Side-chain swaps in a nanobody designed against ribonuclease P protein component 2

The starting design was a 125-residue nanobody whose binding loops lay across a helix and an adjoining strand of ribonuclease P protein component 2 from Archaeoglobales. All structures here were modelled, and every effect on binding is a prediction drawn from them, not a measurement.

Target sequence: MKRLPPSLRHRKRYIAFRIIGLRTSDRTSDQSENIKKVAHKLMENLISLFGEVGLTNSSVWIEYMENEYGIIRCSNESLDKVMIAFSLISEIDGVKVLPITLGVSGTIKRCKMKYLKGGVESANATDGL

Starting nanobody sequence: QVQLVESGGGSVQAGGSLRLSCAASGYSLSNFLIGWFRQAPGKEREGVAALAAAEGETYYADSVKGRFTVSLDNAKNTVYLQMNSLKPEDTALYYCAAIFGLSSGRLNAKLYAYWGQGTQVTVSA

Predicted structure:
Amino acid sequence: MKRLPPSLRHRKRYIAFRIIGLRTSDRTSDQSENIKKVAHKLMENLISLFGEVGLTNSSVWIEYMENEYGIIRCSNESLDKVMIAFSLISEIDGVKVLPITLGVSGTIKRCKMKYLKGGVESANATDGL
Amino acid sequence: QVQLVESGGGSVQAGGSLRLSCAASGYSLSNFLIGWFRQAPGKEREGVAALAAAEGETYYADSVKGRFTVSLDNAKNTVYLQMNSLKPEDTALYYCAAIFGLSSGRLNAKLYAYWGQGTQVTVSA
């Protein structure tokens, strides 16, 4: 296989998400179970829609989850496919859920700041008071 | 469904070497986090080594760094654990495990979805 040029060794994209209806544990250590369940569903959907080639090319990684919120890493080239596969997650453990993409960024730090924490910090509500 | 089958366990004297194999079927491991875990009698299962296959990144428990090496043969869809300079303390049942797309908690067994049956490694003094 030819060595890929640097311009094809890719930029990562980070997708901030929320899964409404996701059961959360009272114990923070149980976030790992939700990570496994979401990763499994995402893998199933990627394969169902795009075959094993779609899975291989996506470079999908769940970087972070807290309660209903999280961040998916993927290759820039696979962003649309991964977002489609994520959007099709309709149930986890037989419980209906609603996956929502909150935004996309080039770094985890900006993803958290802009889409997971930014509402309070960037709100103009104090100016309107 | 991913199925994992370990092999290569056995008995060896301290200072010896063994290579464990984990053959996967169902899916290519090229986008999985693959881990090796071990459990000695009466002890909790502990992480030994892990490979993030897409990135080629490896992770090792401090107790095995420099002695153990994890690798993947994509053509055979098989992960290996090369164990050198073995010690009696390495005696355990060794498990191969995998999960799609997870990047954190690499040696945390609770995060792995697919598990093999285990292969016994016994190191005599």

Residues are numbered sequentially along each chain, not by an antibody scheme. The binder's CDR3 set F100 among hydrophobic target side chains and paired the backbone of G101 with the target's strand at I62. CDR1 lay against the target's M43, I47, L55 and T56, while CDR2 reached its W61 and R73. Each step swapped binder residues in the best design so far.

The first step was S28E+F100L. S28 in CDR1 had grazed the target's E52, and F100 had nestled among its L42, M43, L46, L55 and V60. With both swaps in place, the target was predicted to be engaged less well than by the starting design. No reliable pose emerged. Leucine may have underfilled the hydrophobic patch, or the new glutamate may have been repelled by the target's E52.

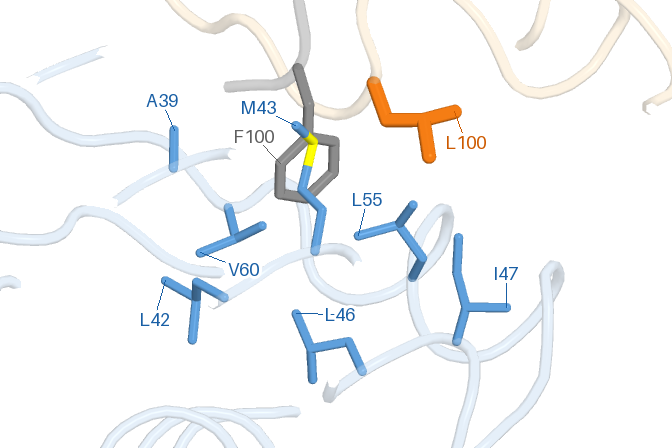
F100L near the target's M43, L46, L55 and V60, with the old side chain gray, the new one orange and target residues blue. Dashes in these pictures mark polar contacts in a single prediction; the text follows the consensus of the predictions, so the two can differ.

Next came S28D+F32I+L102N. Besides S28, this altered F32 in CDR1, which rested on the target's M43, and L102 in CDR3, which rested on its I35. Owing to these swaps, the modelled complex weakened. Its pose was uncertain, but shrinking one hydrophobic contact and making another polar could each have contributed.

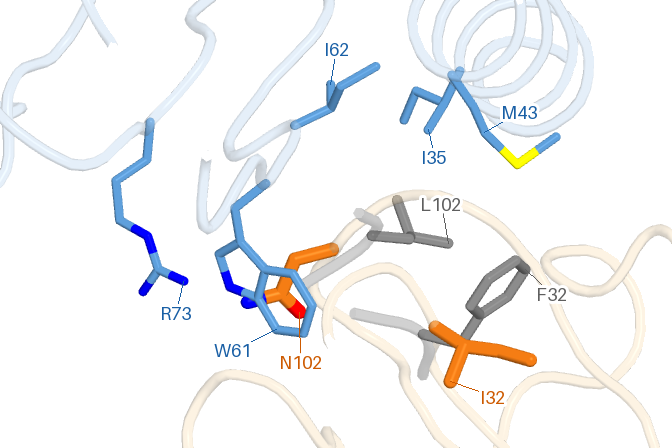
L102N and F32I, laid onto the earlier design's pose, near the target's I35 and M43.

E55Q removed the charge from a CDR2 residue that formed a salt bridge with the target's R73. Scoring it suggested essentially unchanged binding, and it was not kept. The glutamine lay against the target's W61 instead, so the salt bridge seemed dispensable, or at least replaceable.

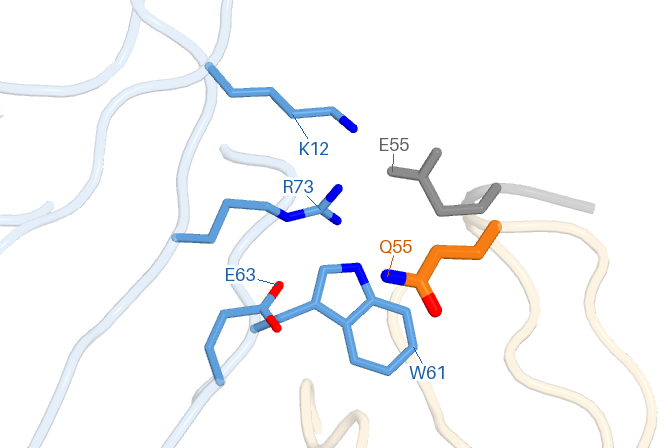
E55Q beside the target's W61 and R73.

Y27F+F100Y+G101D changed Y27 in CDR1, which leaned on the target's I47, together with F100 in the hydrophobic patch and the strand-pairing G101. The combination reduced predicted affinity. The model could not place the binder with confidence. Possible causes were a hydroxyl pushed into nonpolar surroundings and a charged side chain where the backbones met.

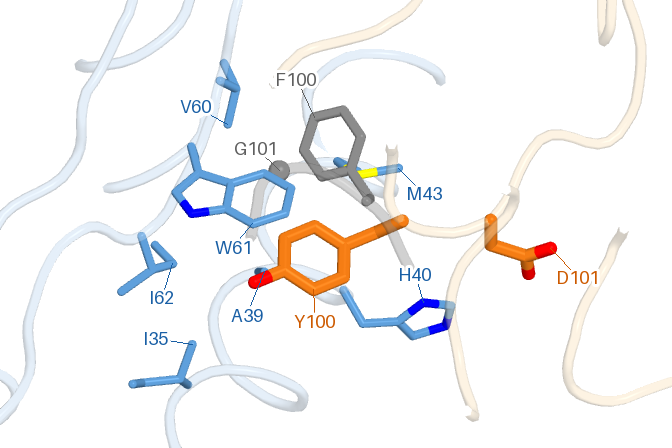
F100Y and G101D near the target's M43, V60, W61 and I62.

F100L+S103P returned to the hydrophobic patch and also replaced S103 in CDR3, which hydrogen-bonded to the target's W61 and E63. In this model, the pair appeared to leave the binder worse at binding. No dependable pose was found. Proline has neither a hydroxyl nor a backbone amide hydrogen to donate, so it may have disrupted those bonds, although F100L remained an equally possible cause.

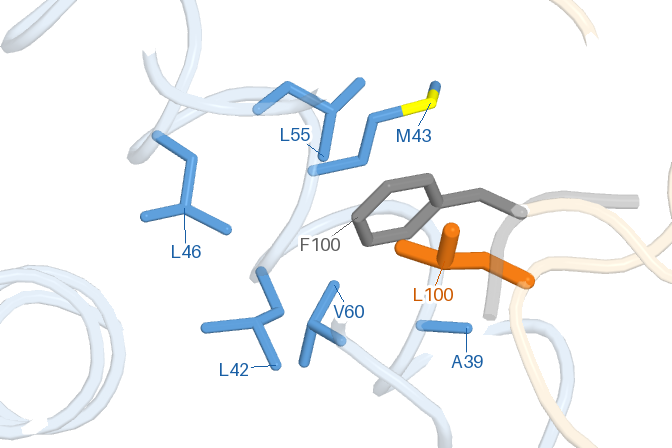
F100L with the target's L42, M43, L46, L55 and V60.

A52N+S104L+A113L enlarged three small residues. A52 in CDR2 sat on the target's W61, while in CDR3 S104 skimmed its E63 and A113 its K36. With these in place, predicted engagement was far better, and the variant became the best design so far. N52 stayed on the target's W61, L104 spread across its I35, I62, E63 and Y64, and L113 lay against its K36 and H40. The binder's N31 also shifted toward the target's V60 and W61. The leucines probably helped by covering surface that the smaller residues had left open, though no swap was tested alone.

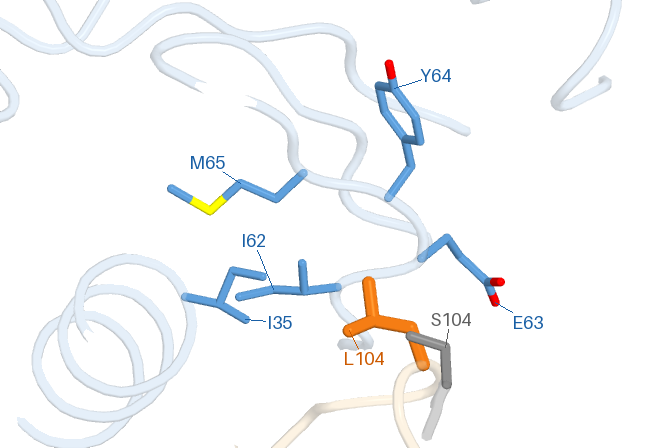
S104L beside the target's I35, I62, E63 and Y64.

In N31G+K110D+L111Y, the outgoing N31 of CDR1 had hydrogen-bonded to the target backbone at S59 and V60. In CDR3, K110 had made a salt bridge with the target's D30 and a backbone hydrogen bond to its K36, and L111 had touched its S32 and I35. Owing to the three swaps, the modelled complex weakened greatly. G31 made no lasting contact, D110 kept only the backbone bond, and Y111 lost the target's I35. Any of these losses, or an acid placed near the target's D30, might have been responsible.

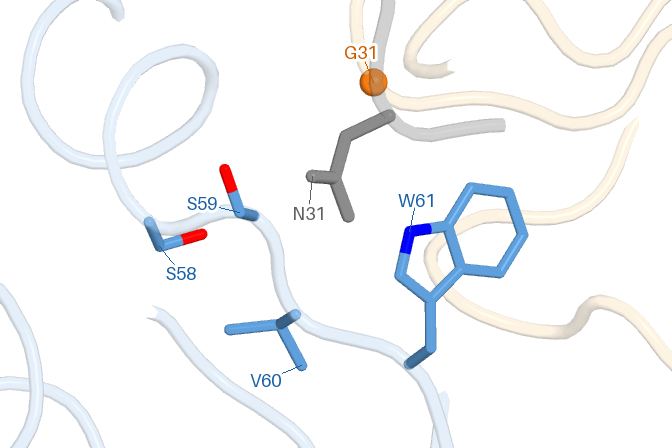
N31G beside the target's S58, S59, V60 and W61.

S30I altered a CDR1 residue that only brushed the target's T56 and W61. Scoring it suggested better binding, and it was carried forward. The isoleucine made similarly light contact, so direct packing did not explain the gain. Its neighbor N31 moved its hydrogen bonds from the target backbone at S59 and V60 to T56 and S58, hinting that the loop had settled differently.

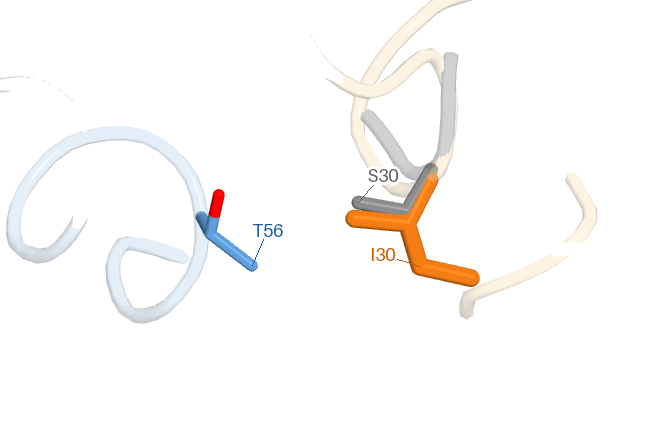
S30I next to the target's T56.

N52W+G101V+K110P+Y114S replaced N52 on the target's W61, the backbone-bonded G101 and K110, and Y114, a CDR3 residue now only glancing off the target's H40 and M43. These substitutions sharply reduced predicted affinity. The binder had no trustworthy placement. Tryptophan and valine may have crowded the target's strand, and proline may have distorted CDR3.

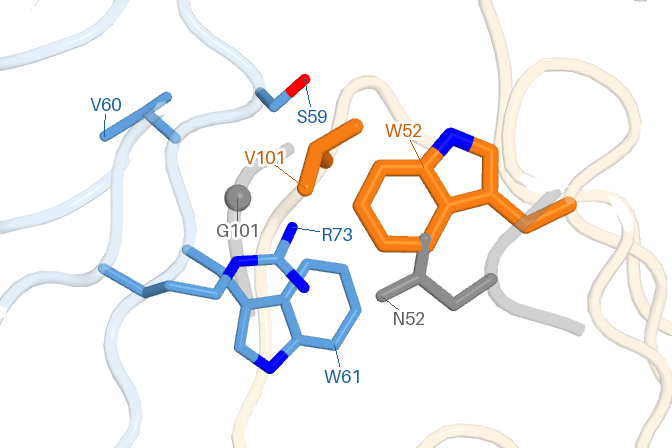
G101V and N52W near the target's V60, W61 and R73.

G101N+R106S+L111P+Y114F lay wholly in CDR3. G101 had paired with the target's I62, R106 had made no persistent contact, L111 had met the target's S32 and I35, and Y114 had been peripheral. In this model, the set appeared to leave the binder much worse at binding. The pose was again unresolved. Aspartate, valine and asparagine at binder position 101 had all accompanied losses, consistent with little room for a side chain there, although other swaps were always present.

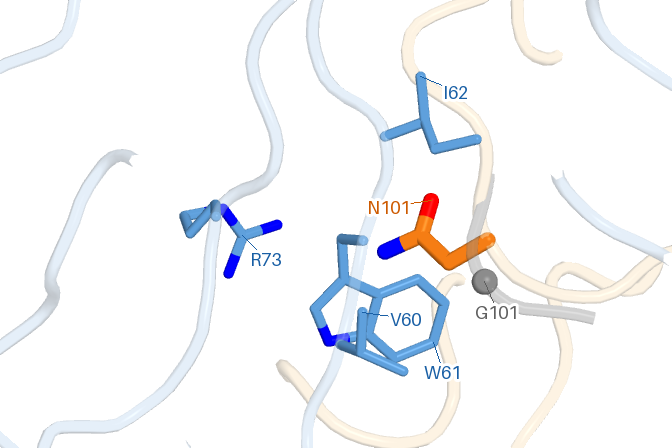
G101N, laid onto the earlier design's pose, near the target's V60, W61 and I62.

F32S+A54I+S103Y+Y114L involved all three loops. F32 had covered the target's M43, A54 had skimmed its W61, S103 had bonded to its I62 and E63, and Y114 had grazed its H40 and M43. With these swaps in place, predicted engagement was far poorer. No credible pose resulted, perhaps because one ring was taken from a hydrophobic contact and another forced against the strand.

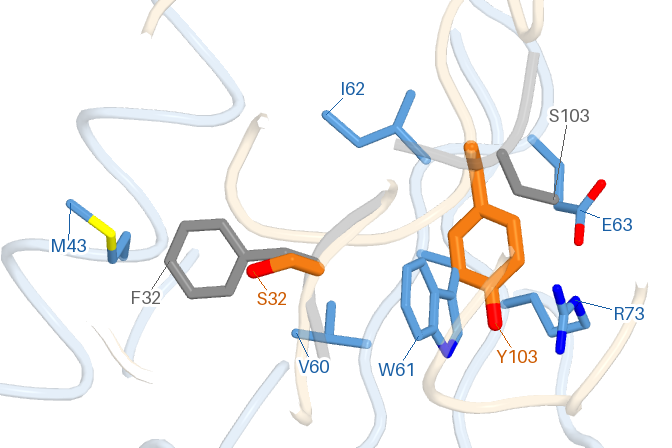
S103Y and F32S, laid onto the earlier design's pose, near the target's M43, W61 and E63.

Y114H changed only the tyrosine at the edge of the target's H40 and M43. The modelled complex held about as well as before, and the swap was not retained. Histidine still brushed the target's H40, suggesting that the tyrosine itself contributed little at this stage.

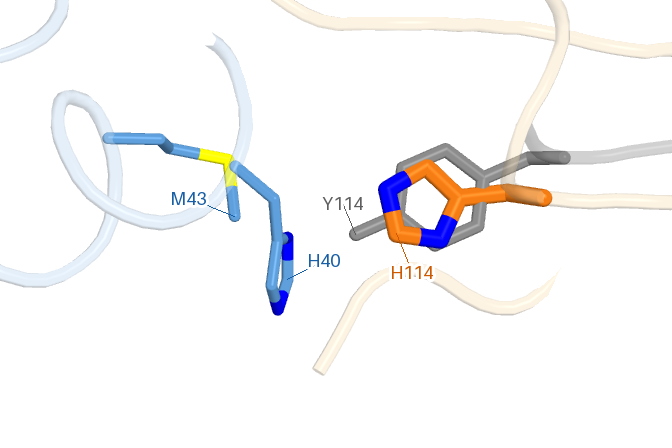
Y114H beside the target's H40 and M43.

L102V+K110N shortened L102, which touched the target's I35 and I62, and neutralized K110, whose backbone bonded to the target's K36. Scoring the pair suggested better binding, and both were kept. V102 retained the target's I35 but not its I62, and N110 preserved the backbone bond. With no contact gained, the reason was unclear, though valine's preference for extended backbones may have suited the strand pairing.

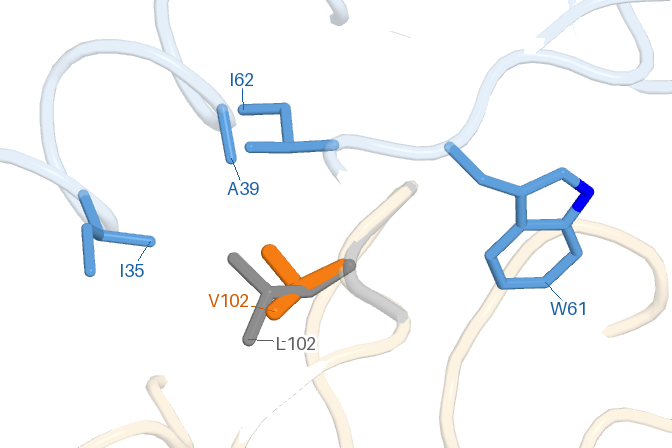
L102V near the target's I35, A39 and I62.

I99L+Y114R altered I99 in CDR3, which lay on the target's K36 and A39, along with the lightly engaged Y114. The two substitutions greatly reduced predicted affinity. The model offered no firm pose. Leucine's different branching may have fitted the helix poorly, or arginine may have been unwelcome near the target's K36 and H40.

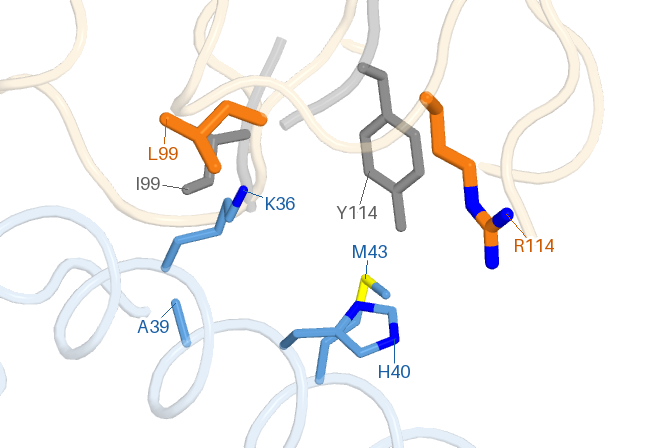
I99L and Y114R near the target's K36, A39, H40 and M43.

F32I+L33F+Y114G replaced F32 on the target's M43, L33 at the margin of its W61, and Y114 near its H40. In this model, the binder appeared far worse at binding. Its position could not be established. Every variant lacking F32 had now fared poorly, which suggested a role for the ring, although the bulkier F33 or flexible G114 could also have unsettled the loops.

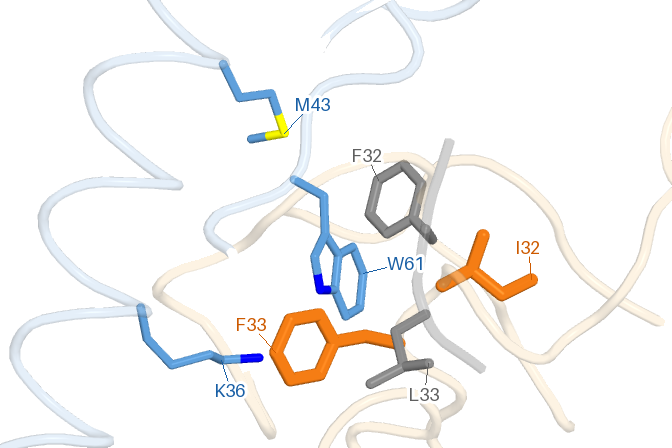
F32I and L33F near the target's M43 and W61.

A54G+E55D+E57D+G105L trimmed three CDR2 residues and enlarged one in CDR3. A54 had grazed the target's W61 and E55 had formed the salt bridge with its R73, whereas E57 and G105 had lacked stable contacts. With these in place, the target was predicted to be engaged better, and all four were kept. L105 settled on the target's S32, which the binder's L111 released, while D55 scarcely reached the target's R73 and D57 remained free. The binder's Y27 also gained the target's M43. New packing may have outweighed the lost salt bridge, but the individual effects were not separated.

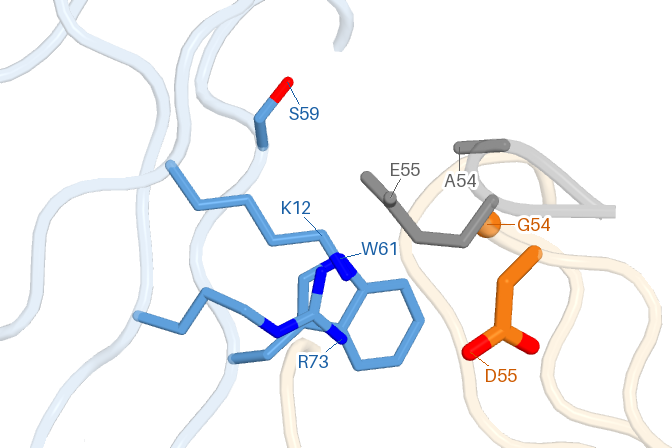
E55D and A54G near the target's W61 and R73.

This variant was the best overall, with a confidently modelled interface and far better predicted binding than the start. It carried S30I+A52N+A54G+E55D+E57D+L102V+S104L+G105L+K110N+A113L.

Final nanobody sequence: QVQLVESGGGSVQAGGSLRLSCAASGYSLINFLIGWFRQAPGKEREGVAALNAGDGDTYYADSVKGRFTVSLDNAKNTVYLQMNSLKPEDTALYYCAAIFGVSLLRLNANLYLYWGQGTQVTVSA

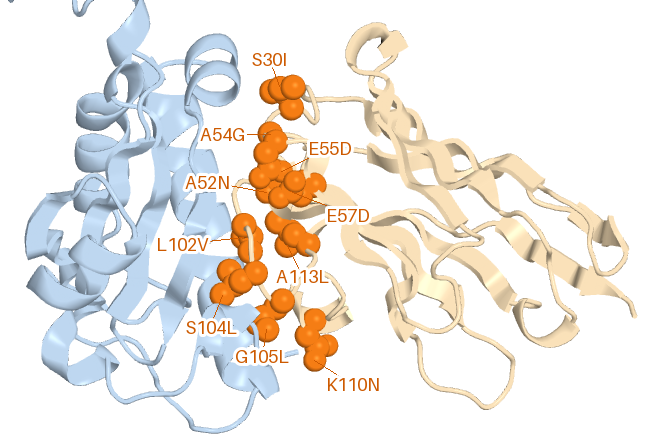
The final complex, with the target pale blue, the binder pale orange and side chains that differ from the start shown as orange spheres.

The predictions favored a binder with aromatic residues at 27, 32 and 100 over the hydrophobic surface around the target's M43, glycine at 101 and serine at 103 against the strand at I62, and asparagine at 31 bonding near S59. Around this core they favored aliphatic side chains: isoleucine at binder positions 30 and 99, valine at 102, and leucine at 104, 105, 111 and 113, mostly along the target's helix from S32 to H40. Binder positions 55 and 110 did not appear to need a charge, and 114 accepted histidine. The changes to avoid, inferred from combined swaps, were replacing F32 or F100, stripping the side chain from N31, adding bulk at 101 or 103, introducing proline into CDR3, and placing acids near the target's D30 or E52.